# A minibinder for a dinitrogenase iron-molybdenum cofactor biosynthesis domain

Our target is a dinitrogenase iron-molybdenum cofactor biosynthesis domain-containing protein from unclassified Deltaproteobacteria.

Target sequence: MNSNQGLHSNKDSLRRLKIAVPLFNERIAPHFGASSKVMLVEIKGGSVFQRTVRELGPGGAMDIARQLLNLKVGRLICGGIQRGCKEWLIHKGVSVLDNQKGSVKDLIENLIL

Starting binder: SEENELLFALSDEDIEEILKSPNPRKLKEKGDEIEYLFEGTAKGGRYEVRLTYDKKIKIPTIENIRRLN

Predicted structure:
């Protein structure tokens, strides 16, 4: 094995990624902040490792966004989101994929690469 | 509800601690899914975690966390 491959090794790619998907029933919530229930999808080594349903309370978009940071969410997949809230999350290092719709089950199946 | 507040307050580490409890109770098995109850201690209280394990894709889903007396 070439020792210089350590400089470009993906050993660090075993890092965990936590993806938040706001829920409304079994679907992606149409409006971020209007639903307090979130599916957390945890990915390790490119594969889904665990899913967790969390109830974040009815505090509104910015309150939920702050809680996602406290939960160490790295990516948000959601429906509509207010521009200010989206920009705030991006500034804090959260990847935001907005304007998504449909079944959360289907979304998660597509996350399994 | 009070149950929802407790979920909001628990960290990932708190949940992991509950899931370390021995002898989870199997509630039911339906198709490829098995439902379990874990009981454990976190943040000075006792909690129950309802977890569904999918045997086919081998992924657990934590469905609900409830504080016990």

Every structure and binding outcome here is a computed estimate, and none has been measured.

## The fourth strand and the helices

We begin with I59H, in the binder's fourth strand, where isoleucine rests against target V48 and Q50. The result is a large predicted loss, so we keep the starting design. The variant has no reliable pose, perhaps because a flat, polar ring is a poor substitute for an aliphatic group beside V48.

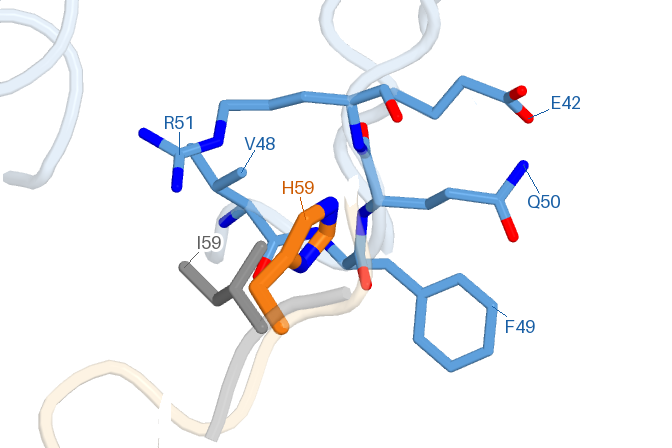
I59H laid onto the earlier pose near target V48 and Q50, with the old side chain gray, the new one orange and target residues blue. In every panel, a dashed line is a polar contact in that particular model; the text counts only contacts that most of the models share.

Round two tries L7V in the binder's first helix, where leucine makes a backbone hydrogen bond with target R54. Computed binding goes up sharply, and this becomes the running best. Valine retains the bond, and binder F8 gains its own backbone bond to R54. The shorter side chain may let the helix settle better against the target's strand.

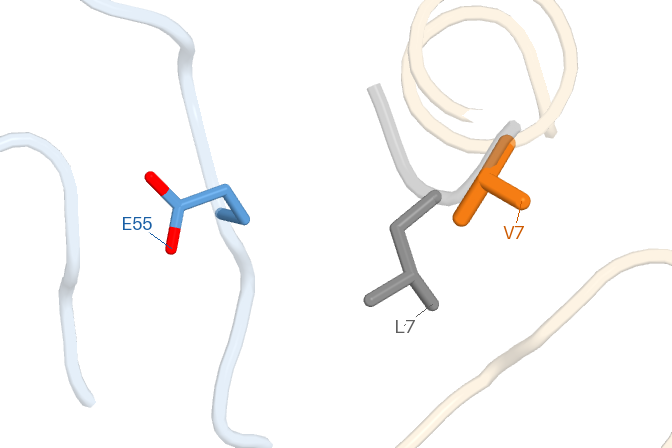
L7V beside target E55.

Next comes E16Q in the second helix, where glutamate forms a salt bridge with the target's R16. Computed binding holds level, and we keep glutamate. Glutamine hydrogen-bonds to target Q50 instead, so one polar contact may be compensating for the other.

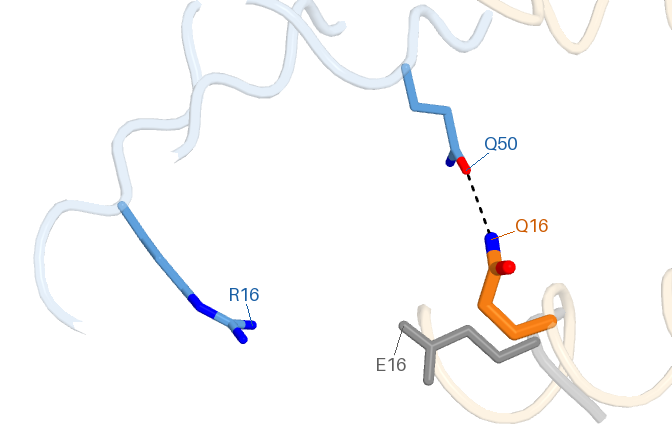
E16Q with target R16 and Q50.

## Where the strands pair

Round four is I62V. This binder isoleucine pairs backbone to backbone with target R51 and V53, and lies against T52. The prediction hardly moves, and isoleucine stays. Valine makes all the same contacts, which suggests that the extra carbon contributes little.

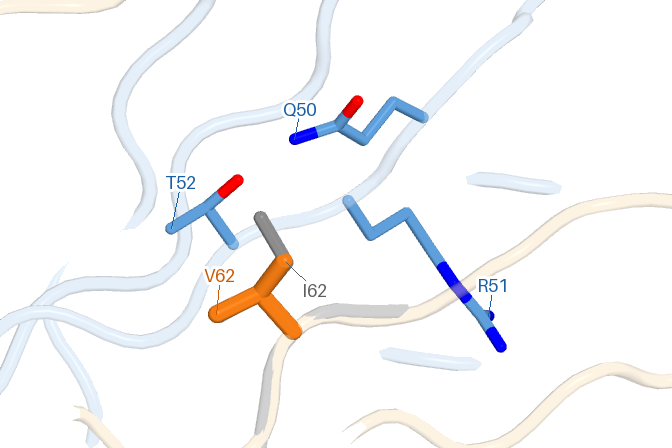
I62V with target Q50, R51 and T52.

At the same position, I62K puts lysine in place of that contact with target T52. Computed binding drops steeply, and we discard the edit. No dependable pose emerges. Isoleucine and valine are both nonpolar and branched at the beta carbon, which suits a strand; long, charged lysine probably supports the pairing less well.

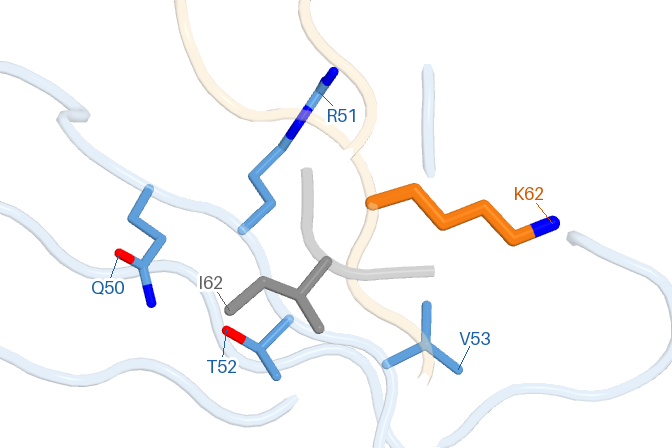
I62K laid onto the earlier pose, with target Q50 through V53.

## Around target R54 and R51

Round six makes L10F in the loop between the binder's helices, where leucine has a backbone hydrogen bond with target R54. We get a large predicted loss and keep leucine. The bond survives, and binder I62 picks up target Q50, but binder F8 loses its packing on target E55 and G57. The bulky ring may be shifting the neighboring helix.

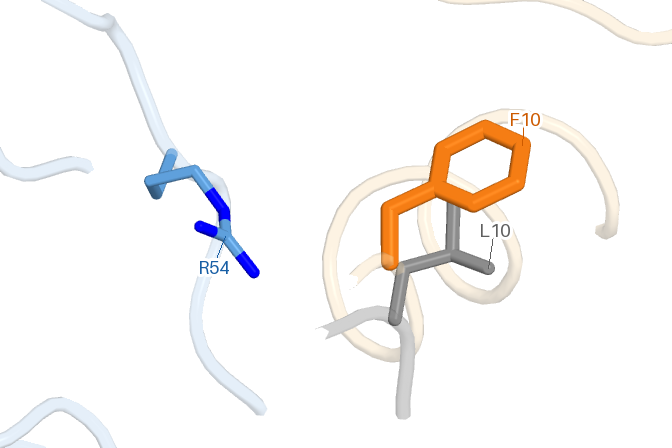
L10F near target R54.

Now consider T61A, in the fourth strand. Threonine both hydrogen-bonds to target R51 and packs against it. Computed binding falls a long way, so threonine remains. The binder adopts a different pose, with alanine against target M62 and G84. Losing both the hydroxyl and the branching plausibly removes an anchor for the original arrangement.

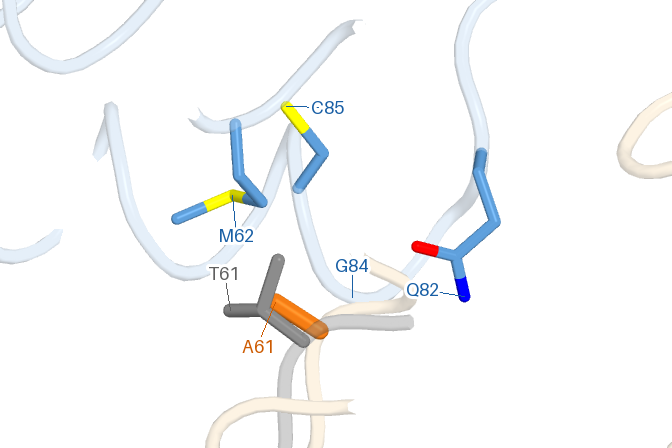
T61A with the old binder laid onto the new pose, near target M62, Q82, G84 and C85.

Round eight combines F8L and D12E. Binder F8 has its backbone bond to target R54 and covers E55, L56 and G57. Binder D12, in the second helix, forms a salt bridge with target K18, close to the like-charged E42. Predicted binding is essentially unchanged, and neither edit is adopted. Leucine touches only L56, while glutamate preserves both charge interactions. Each edit may be tolerated, though their effects could also cancel.

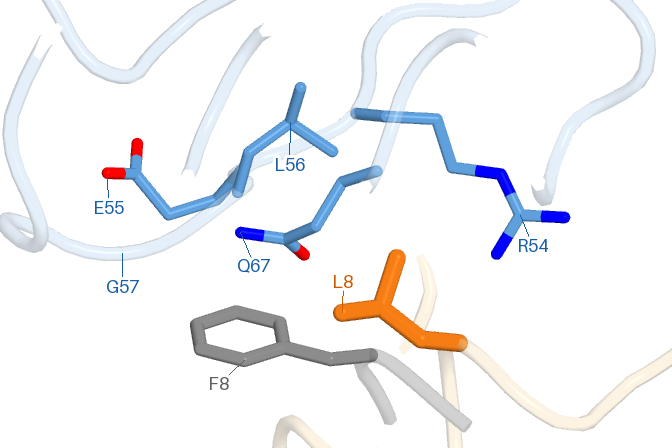
F8L with target R54 through G57 and Q67.

With D12W, we replace the aspartate that bridges to target K18. A heavy predicted loss follows, leaving the running best in place. The variant cannot be placed with confidence. Unlike aspartate or glutamate, tryptophan offers K18 no negative charge, and its bulk may also crowd the site.

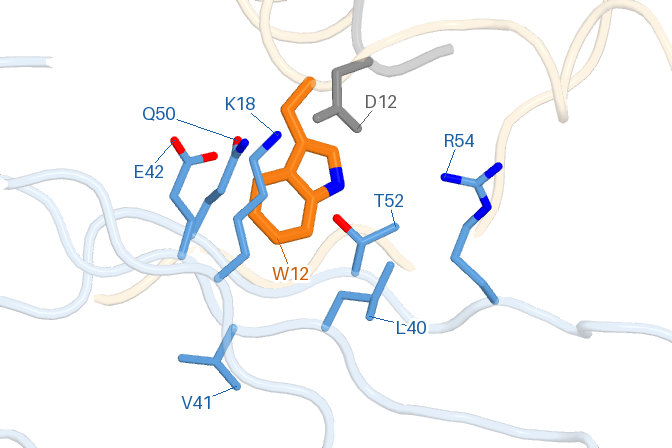
D12W among target K18, E42, T52, R54 and their neighbors.

## The loops and the strand

Round ten pairs S11E with I62V. Binder S11, in the loop between the helices, has no lasting target contact; I62 pairs with target R51 and V53 and touches T52. This gives a clear predicted gain, and both edits enter the running best. Valine keeps those contacts, and glutamate makes no stable ones. Since I62V alone was neutral, S11E or the combination seems responsible, though the contacts do not show why.

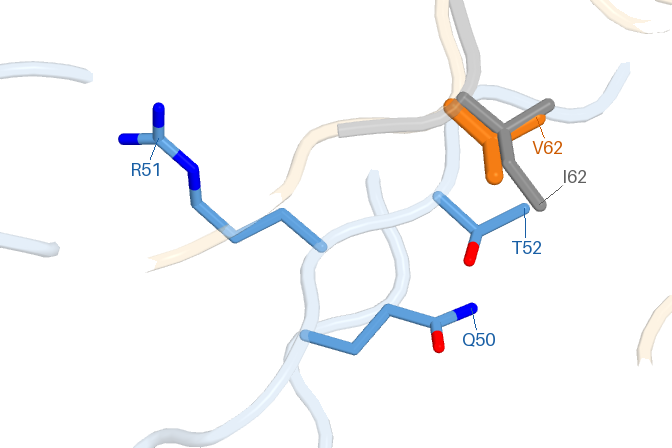
I62V beside target Q50, R51 and T52.

Then we try L10E with I59V. Binder L10 has its backbone bond to target R54, and I59 now sits against target V48, Q50 and I112. Computed binding goes down substantially, so we keep neither. Glutamate only grazes R54, binder V7 loses its bond to R54, and V59 no longer reaches I112. Both ends of the interface seem to loosen, and we cannot separate the two effects.

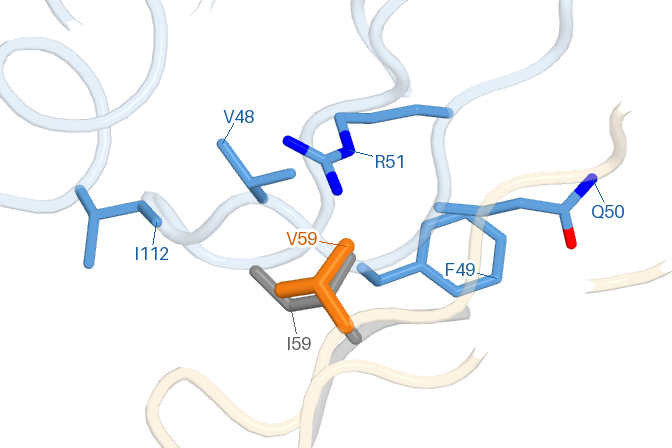
I59V with target V48 through R51 and I112.

Round twelve brings I57A and P60I. Binder I57, in a loop, just brushes target I112; P60, in the fourth strand, leans on target Q50 and shares a backbone hydrogen bond with R51. The pair produces a large predicted loss and is dropped. There is no trustworthy pose. Proline's ring may hold the strand in shape for pairing, but the smaller residue at 57 could matter too.

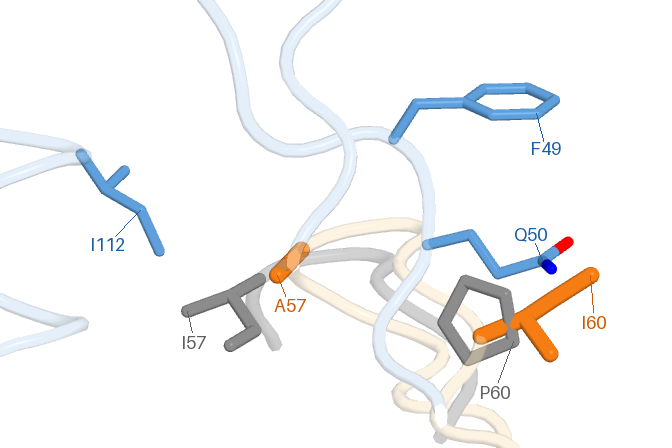
P60I and I57A with target F49, Q50 and I112.

We return to L10F, now on the running best that carries E11 and V62, with leucine still bonded through the backbone to target R54. Again computed binding falls sharply, and leucine stays. This time phenylalanine makes only glancing contact with R54. Taken together, the variants at 10 suggest that leucine's size and shape help position this loop.

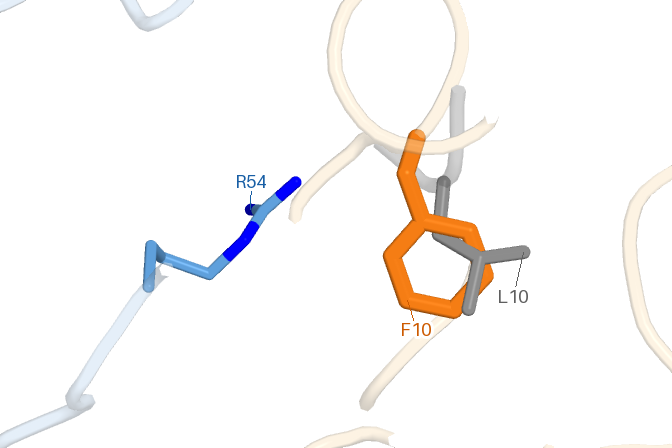
L10F and target R54.

Round fourteen introduces two tryptophans, E16W and P60W. Binder E16 bridges to target R16, while P60 contacts target Q50 and R51. The predicted loss is large, and we carry neither forward. No convincing pose is found. Lost charge alone seems an unlikely cause, since E16Q was tolerated; bulk at either site, or removing proline, could be responsible.

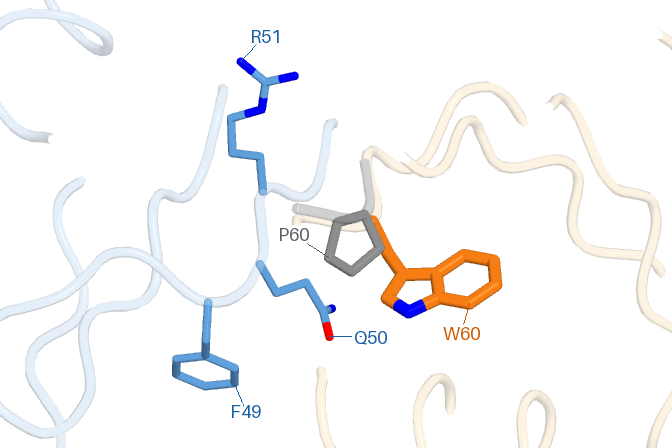
P60W laid onto the earlier pose, with target F49, Q50 and R51.

## Beside target T52 and L56

Next is V62S, where binder valine packs against target T52 and pairs with R51 and V53. Computed binding goes far down, so valine is retained. As with lysine, the pose is uncertain. Backbone bonds are open to serine too, so the likely explanation is that this position needs a branched, nonpolar side chain to support them.

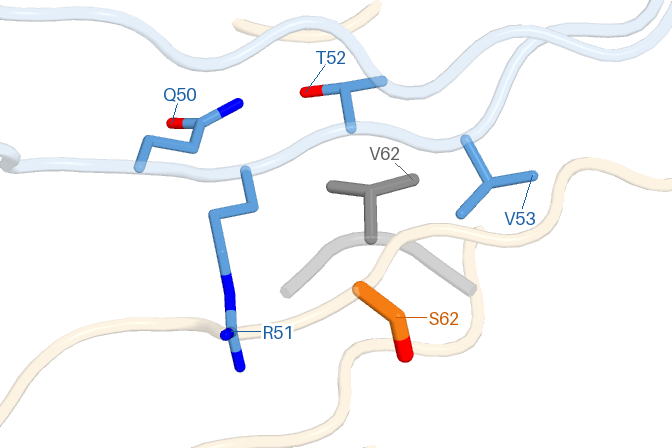
V62S laid onto the earlier pose, with target Q50 through V53.

Round sixteen makes F8M in the first helix, where phenylalanine covers target E55, L56 and G57 and has a backbone bond to R54. We see a clear predicted gain, and methionine joins the running best. It packs only against L56. Its flexible chain may fit that surface better, but the contacts do not explain the gain: leucine had the same partner in a double edit with no net effect.

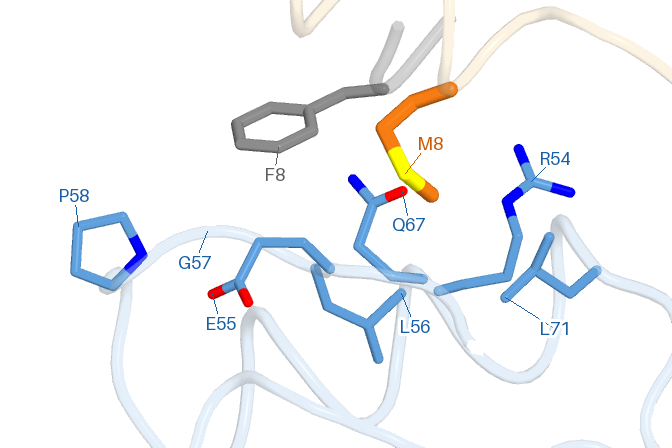
F8M with target R54 through P58, Q67 and L71.

## What the target asks of a binder

The best design overall carries L7V, F8M, S11E and I62V. It has a confidently modelled interface and a large predicted gain over the start.

Final binder: SEENELVMALEDEDIEEILKSPNPRKLKEKGDEIEYLFEGTAKGGRYEVRLTYDKKIKIPTVENIRRLN

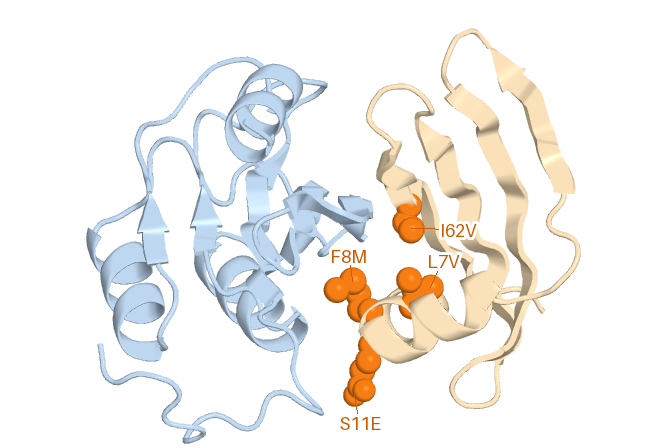
The final complex, with the target pale blue, the binder pale orange and the changed side chains as orange spheres.

The predictions favor a binder strand that pairs with target R51 and V53. Along it, they favor isoleucine at 59 against target V48 and Q50, threonine at 61 for R51, and valine or isoleucine at 62 against T52. Proline at 60 looks worth keeping, although it was only replaced in double edits.

Around the binder's helices, they favor valine at 7 with its backbone bond to target R54, methionine at 8 on L56, and leucine at 10. Position 12 appears to need an acid facing target K18, while 16 accepts glutamate or glutamine. Glutamate at 11 is favored alongside V62, for reasons that remain unclear.

The predictions argue against histidine at 59, alanine at 61, lysine or serine at 62, phenylalanine at 10 and tryptophan at 12. Overall, they point to moderately sized side chains that preserve the backbone hydrogen bonds along this target's strand.